User: How does a nanobody grip a protein surface where flat aromatic rings lie among long, positively charged lysines? The target is a cold-shock protein from the Bacillus cereus group.

Target sequence: MKGRVTKYFDEKGYGFVKDERGSNRFFHISKVISMEEITQGSFVEFTPEENEKGLTCVGITVLTKNKPKFIALGEERIKLSNIKNYGIDHEIIEEVISEETIYLSTGGKAVRRVGGVLLGIAQAADHGLAGFFDGISKVNMGNSYTKQHLEDVKYPILYVTTYQENNFRFHQKYVDFDVQKKFDELDKLFCY

Starting nanobody: EVQLVESGGGLVQPGGSLRLSCTTSTSSSSIVHNGWYRQAPGKQRELVASISYYGDTKYADSMKGRFTISRDNARNTVFLEMNNLTTEDTAVYYCNADVLRRGTEAESYWGQGTQVTVSS

In silico complex, binder last:
Amino acid sequence: MKGRVTKYFDEKGYGFVKDERGSNRFFHISKVISMEEITQGSFVEFTPEENEKGLTCVGITVLTKNKPKFIALGEERIKLSNIKNYGIDHEIIEEVISEETIYLSTGGKAVRRVGGVLLGIAQAADHGLAGFFDGISKVNMGNSYTKQHLEDVKYPILYVTTYQENNFRFHQKYVDFDVQKKFDELDKLFCY
Amino acid sequence: EVQLVESGGGLVQPGGSLRLSCTTSTSSSSIVHNGWYRQAPGKQRELVASISYYGDTKYADSMKGRFTISRDNARNTVFLEMNNLTTEDTAVYYCNADVLRRGTEAESYWGQGTQVTVSS
Repeated sequence: MKGRVTKYFDEKGYGFVKDERGSNRFFHISKVISMEEITQGSFVEFTPEENEKGLTCVGITVLTKNKPKFIALGEERIKLSNIKNYGIDHEIIEEVISEETIYLSTGGKAVRRVGGVLLGIAQAADHGLAGFFDGISKVNMGNSYTKQHLEDVKYPILYVTTYQENNFRFHQKYVDFDVQKKFDELDKLFCY
Repeated sequence: EVQLVESGGGLVQPGGSLRLSCTTSTSSSSIVHNGWYRQAPGKQRELVASISYYGDTKYADSMKGRFTISRDNARNTVFLEMNNLTTEDTAVYYCNADVLRRGTEAESYWGQGTQVTVSS
């Protein structure tokens, strides 16, 4: 059976494991058979037992040999053993997904360029693309308008809480990594 | 309700011996750790000896070989056998028990203490 150490009282040599079925189990350091140090947040494999005093763990092996010590989340390096909780949330934000500049010609000629799709803007776009066509800006005085296309964009948010009570939030709009992919990576490290 | 009662303290001459006992009053709780601690005047409380749920013992380095912790599980009683006592062993000795509550928590309970005085 597999689980994770949720508490460890190193001075007394005992603690608790949350097993893969969600039950809490008592353990003592004398039942750890691996040479790795056991700490709060350690991933473990064990033989489950039950006696008159409750659910326990024996034959405990620390599983950190095949797991990275840290996960990289953008600029953050978060120690896996420090992660208390994690999950994924979502926020819906109305975004400008494209802009079209319509030039009104004098004399029947139009100079026209449609800007690319603009994703990840935190707020509704202003008029036009500033500095994009300086020569066109001079031509555009009083002779153009901007049409904005707005859609609701659903952004994933990875949250991570540590045993030191630090709270991290990684909102897809504000980070340069794939938030869903990082959540899936993290979730795989906690699934046994 | 969990209560701890120490006994066996008193006055003893240097080189003498004492046996402390501590009975934990409980009807249905699991004791997962027992300890003996001491506090000398002007000092912080320190571990003397402990015994785990499985009977594994631990001693502070200065007590090793002189003191022995043991437990009678049938009576919920833990003992501290103290031999070759010196004046530096003079302190109030406290019994400690960690009791597993149903599910997830252990709570720590303390006795009121018993005085040990080593004096000629």

Model: It has to cover the rings while accommodating the charges. The site lies mostly on beta strands, with target Tyr14, Phe16, Phe26 and His28 among Lys7, Lys12, Lys31 and Lys53. All structures here are computed, so every binding effect is a prediction rather than a measurement. Numbering is sequential along each chain, without an antibody scheme, and each candidate is compared with the best design so far.

User: Would you keep or drop a candidate that changes Ser108 to Ala in CDR3?

Model: Either way; predicted binding hardly shifts, so the starting design stays. Ser108 only grazes target Lys12, and alanine makes no lasting contact, suggesting the hydroxyl contributes little. Binder Ser29 gains contact with target Glu52, without evident benefit.

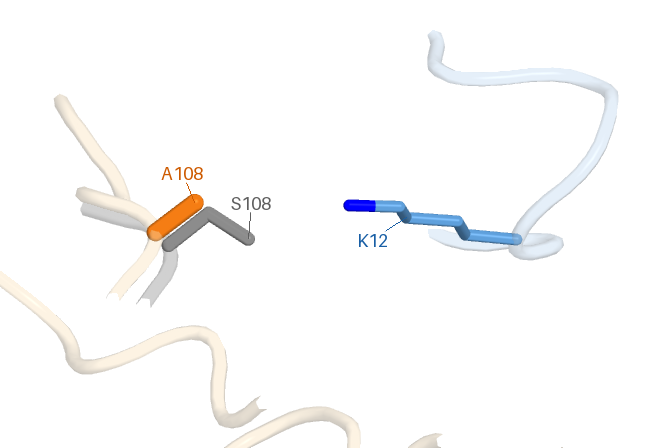
Ser108 to Ala near target Lys12, with the old side chain gray, the new one orange and target residues blue. Dashes in these pictures mark polar contacts in a single prediction; only those that persist from model to model count as bonds in the text.

User: Would Asn96 to Asp, also in CDR3, help or hurt?

Model: Neither, really, in the prediction, so Asn96 stays. A faint contact with target Lys12 becomes a salt bridge. Binder Asp98 already pairs with that lysine, so a second acid may add little.

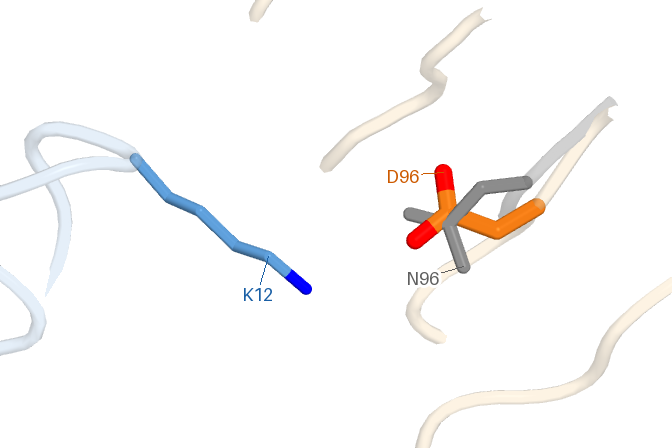
Asn96 to Asp beside target Lys12.

User: After His33 to Phe in CDR1, does binding go down?

Model: No, it is predicted to go up, making this the best design so far. Both rings rest against target Lys12 and Tyr14. The less polar phenylalanine probably suits the tyrosine ring and the lysine's hydrocarbon stem better.

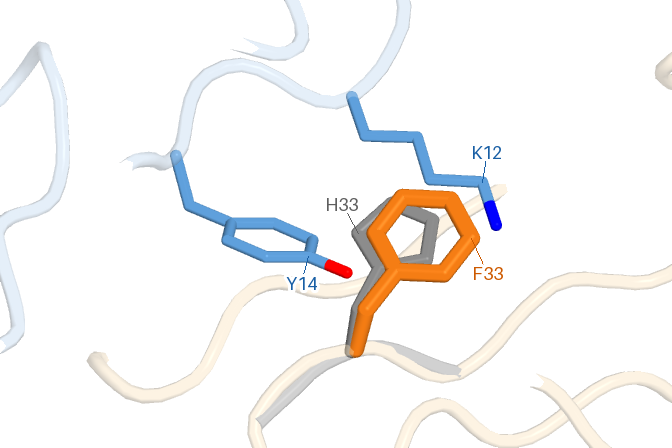
His33 to Phe with target Lys12 and Tyr14.

User: Keep or drop Asp98 to Pro in CDR3?

Model: Drop it; predicted binding suffers badly. Asp98 lies against target Lys12 and Tyr14, forming a salt bridge to the first and a hydrogen bond to the second. Proline can form neither and constrains the backbone. No reliable bound arrangement emerges.

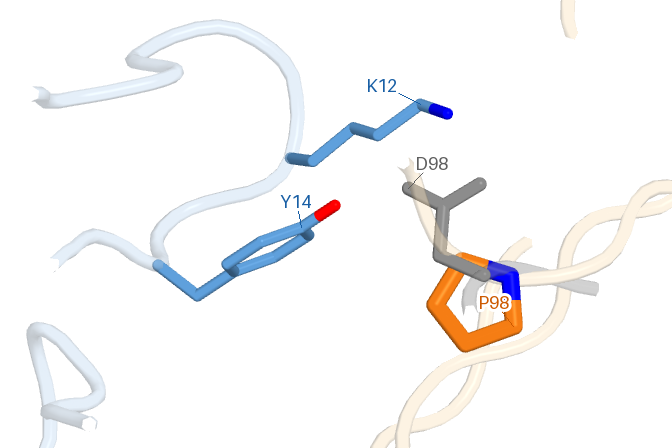
Asp98 to Pro, overlaid on the earlier design's pose, with target Lys12 and Tyr14.

User: Would Asp98 to Leu help or hurt?

Model: Hurt, severely, according to the model, which again cannot place the nanobody with confidence. Leucine branches like aspartate and spares the backbone proline's constraint, so the likely shared problem is losing the carboxylate that holds target Lys12 and Tyr14.

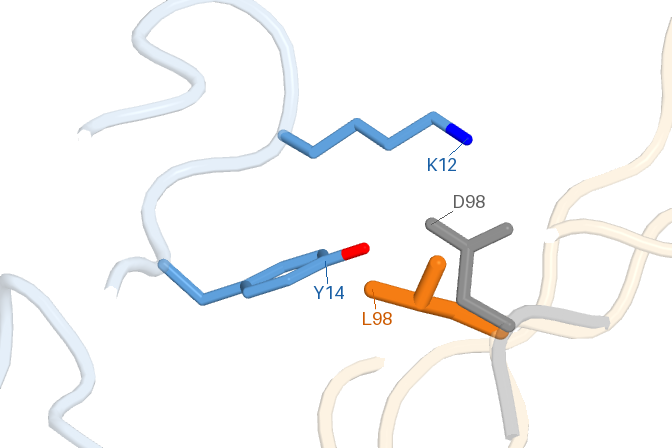
Asp98 to Leu, overlaid on the earlier design's pose, with target Lys12 and Tyr14.

User: Does binding fall after Phe33 to Thr?

Model: Yes, predicted binding falls sharply, and the pose becomes uncertain. Short, branched threonine probably cannot cover target Lys12 and Tyr14 as a ring does.

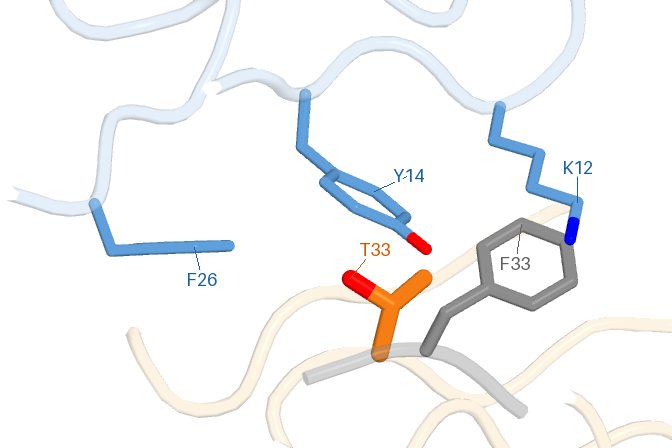
Phe33 to Thr with target Lys12, Tyr14 and Phe26.

User: Would you keep Val32 to Ala in CDR1?

Model: Keep it; predicted binding improves, and it joins Phe33 in the best design so far. Alanine retains valine's contacts with target Tyr14 and Phe26. Binder Leu100 now reaches Phe26 too, while binder Tyr53 loses touch with target Lys53. The smaller side chain may let the loops settle closer around the rings.

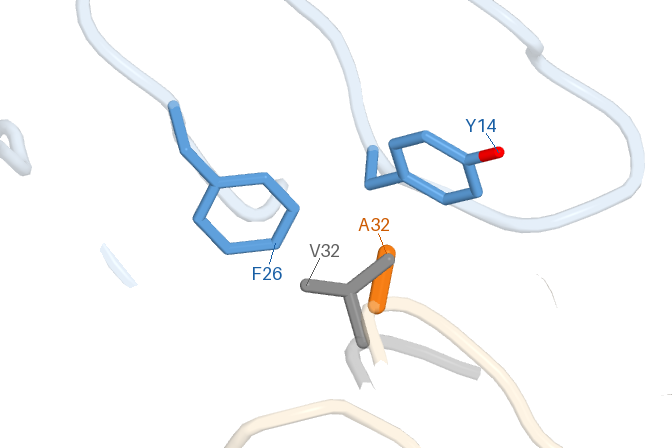
Val32 to Ala with target Tyr14 and Phe26.

User: Does Thr104 to Gly in CDR3 help or hurt?

Model: It is predicted to help, so Gly104 is carried forward with Ala32 and Phe33. Threonine only brushes target Phe16 and Asn24; glycine brushes those and Lys7. Such faint contacts don't explain the gain, though glycine may let the loop bend more comfortably.

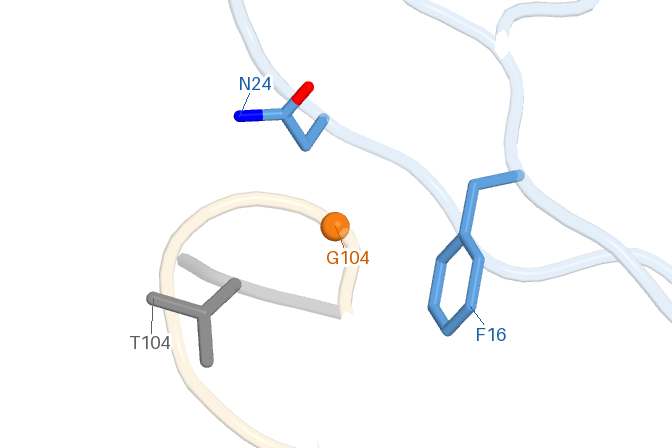
Thr104 to Gly near target Phe16 and Asn24.

User: With Phe33 to Asp, does binding go down?

Model: Yes, steeply in the prediction, leaving no dependable pose. An acid could in principle pair with target Lys12, but this one replaces the ring lying against both that lysine and Tyr14. Covering them appears to matter more here than matching the charge.

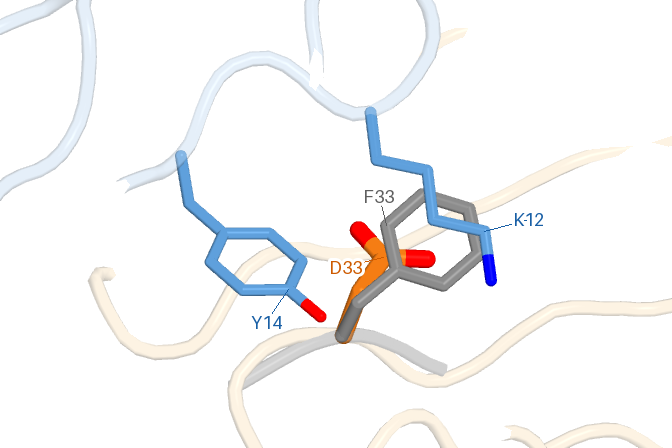
Phe33 to Asp, overlaid on the earlier design's pose, with target Lys12 and Tyr14.

User: Keep or drop Gly104 to Ser?

Model: Drop it; modelled binding suffers. Serine presses on target Phe16 and Asn24, which glycine only skims, yet closer contact brings no reward. Since threonine also trails glycine, the loop may prefer having no side chain here.

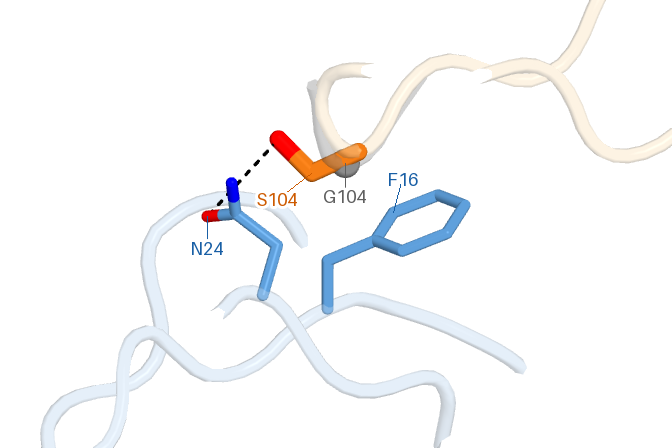
Gly104 to Ser with target Phe16 and Asn24.

User: Would Ala106 to Pro in CDR3 help or hurt?

Model: Hurt, the prediction says. Proline keeps alanine's contacts with target Tyr14 and Phe16 and adds Phe9, but binder Ser30 loses its hydrogen bond to the backbone of target Lys53. The rigid ring may shift how the nanobody sits.

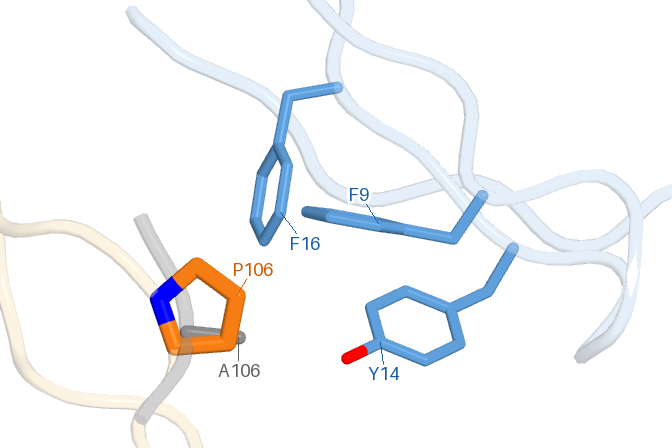
Ala106 to Pro with target Phe9, Tyr14 and Phe16.

User: Does binding drop after Glu105 to Asp in CDR3?

Model: No, it is expected to stay level, and Glu105 remains. Glutamate scarcely meets target Lys7 and Phe16, whereas aspartate lies against Lys7 and forms a salt bridge. At the edge of the interface, that pairing may only repay the cost of displacing water.

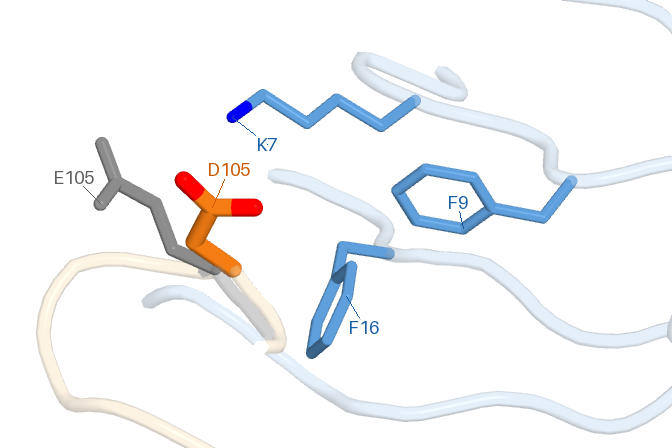
Glu105 to Asp near target Lys7, Phe9 and Phe16.

User: Would you keep the Phe33 to Trp candidate?

Model: Drop it; predicted binding is far weaker, with no trustworthy pose. Tryptophan is aromatic, but its double ring may not fit where phenylalanine meets target Lys12 and Tyr14. Taken together, the substitutions here suggest a space sized for one ring.

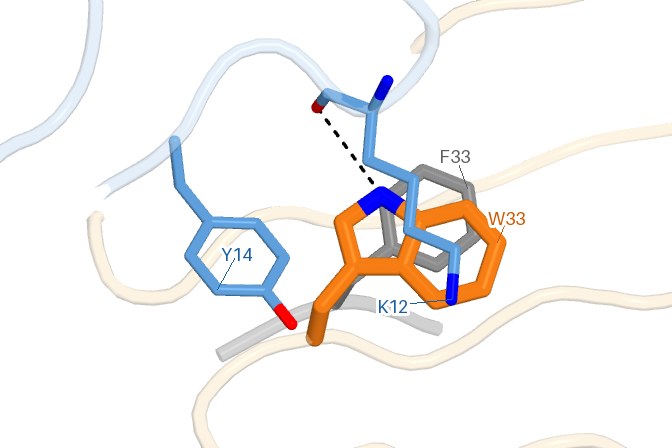
Phe33 to Trp with target Lys12 and Tyr14.

User: Would Asp98 to Glu help or hurt?

Model: It is predicted to hurt, though less than proline or leucine. Glutamate keeps the packing, the salt bridge to target Lys12 and the hydrogen bond to Tyr14, so the contacts don't explain the loss. Its extra methylene may strain the geometry or cost more to hold still.

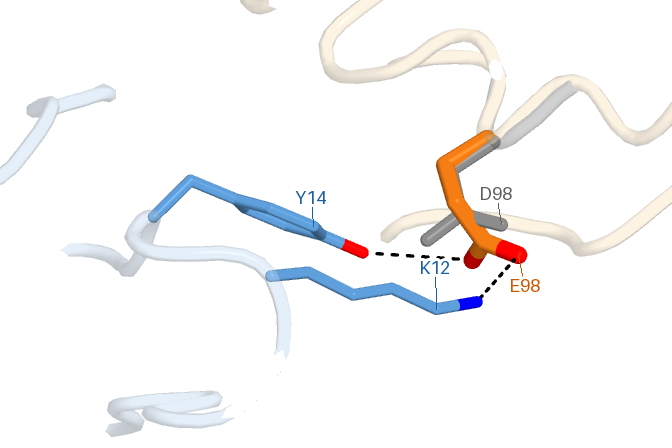
Asp98 to Glu with target Lys12 and Tyr14.

User: After Glu105 to Trp, does binding go down?

Model: Yes, computed binding declines. Tryptophan loses the light contact with target Lys7 and still only grazes Phe16. A new backbone hydrogen bond from binder Gly103 to target Asn24 doesn't compensate. Both acids fare better, perhaps because they complement the nearby lysine while the large ring finds little to cover.

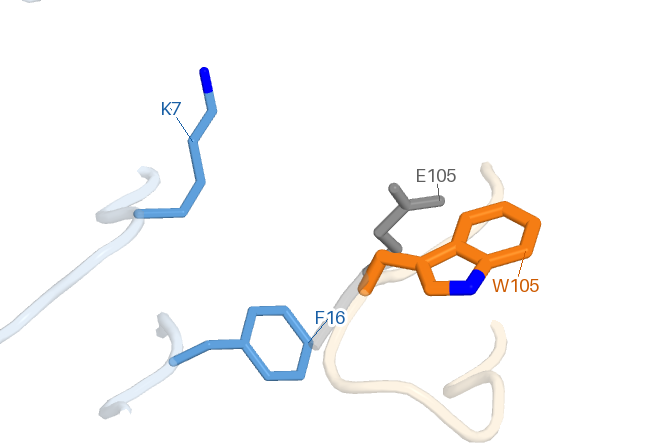
Glu105 to Trp near target Lys7 and Phe16.

User: Keep or drop Ala106 to Lys?

Model: Drop it; predicted binding suffers greatly, and no convincing pose is found. Alanine's methyl tucks against target Tyr14 and Phe16. Lysine probably crowds those rings and brings positive charge near target Lys12. As with proline, anything larger seems hard to accommodate.

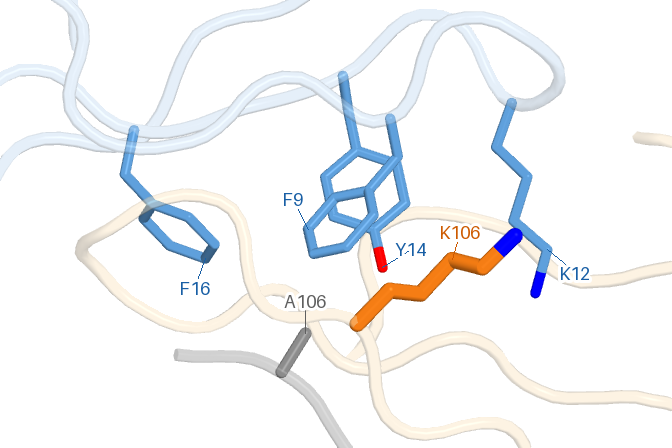
Ala106 to Lys, overlaid on the earlier design's pose, with target Phe9, Lys12, Tyr14 and Phe16.

User: Would Tyr54 to Asn in CDR2 help or hurt?

Model: Hurt, and by a large predicted margin. Tyrosine spans target His28 and Lys31, while asparagine reaches only His28. Binder Ser52 trades packing on His28 for a hydrogen bond, binder Tyr53 gains contact with His28, and binder Gly103 makes a backbone hydrogen bond to target Asn24. However, hydrogen bonds disappear between binder Asp56 and target Ser30, and between binder Ser30 and the target Lys53 backbone. The tyrosine ring seems to steady this whole side.

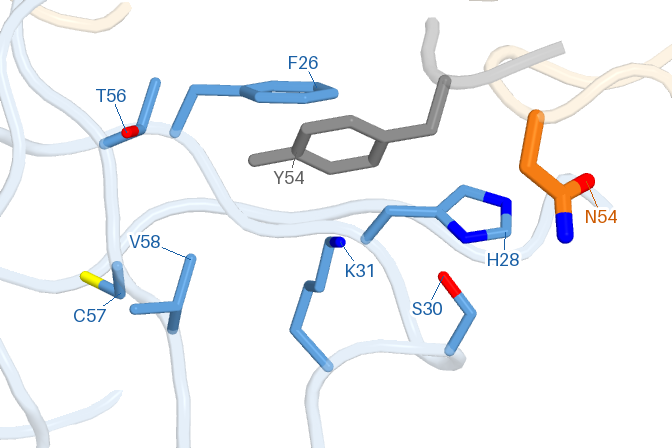
Tyr54 to Asn with target residues including Phe26, His28, Ser30 and Lys31.

User: Which design comes out best overall?

Model: The one combining Val32 to Ala, His33 to Phe and Thr104 to Gly. It is predicted to bind far better than the start, with moderate confidence in the modelled interface.

Final nanobody: EVQLVESGGGLVQPGGSLRLSCTTSTSSSSIAFNGWYRQAPGKQRELVASISYYGDTKYADSMKGRFTISRDNARNTVFLEMNNLTTEDTAVYYCNADVLRRGGEAESYWGQGTQVTVSS

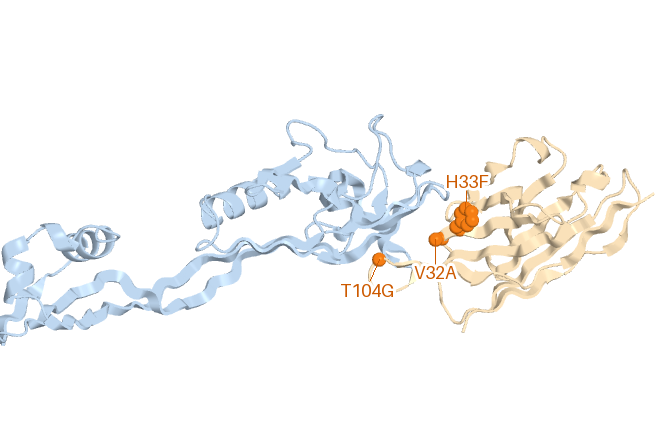
The final complex, with the target pale blue, the binder pale orange and side chains that differ from the start as orange spheres.

User: What does this target want from a binder?

Model: The predictions favor a close fit around target Lys12 and Tyr14: a single nonpolar ring at binder position 33 and a short acid at 98. They favor alanine at 32 and 106, where the binder meets target Tyr14, Phe16 and Phe26, along with glycine at 104 and tyrosine at 54 across target His28 and Lys31. Binder Leu100 and Tyr53 also cover target rings, and binder Ser30 and Asp56 supply hydrogen bonds, though no candidate varies these.

The predictions argue against removing or lengthening the acid at 98, small polar or oversized residues at 33, added bulk at 105 or 106, and giving up the ring at 54. Extra salt bridges from 96 or 105 bring no predicted gain, so the fit of a side chain appears to matter more than how many contacts it adds.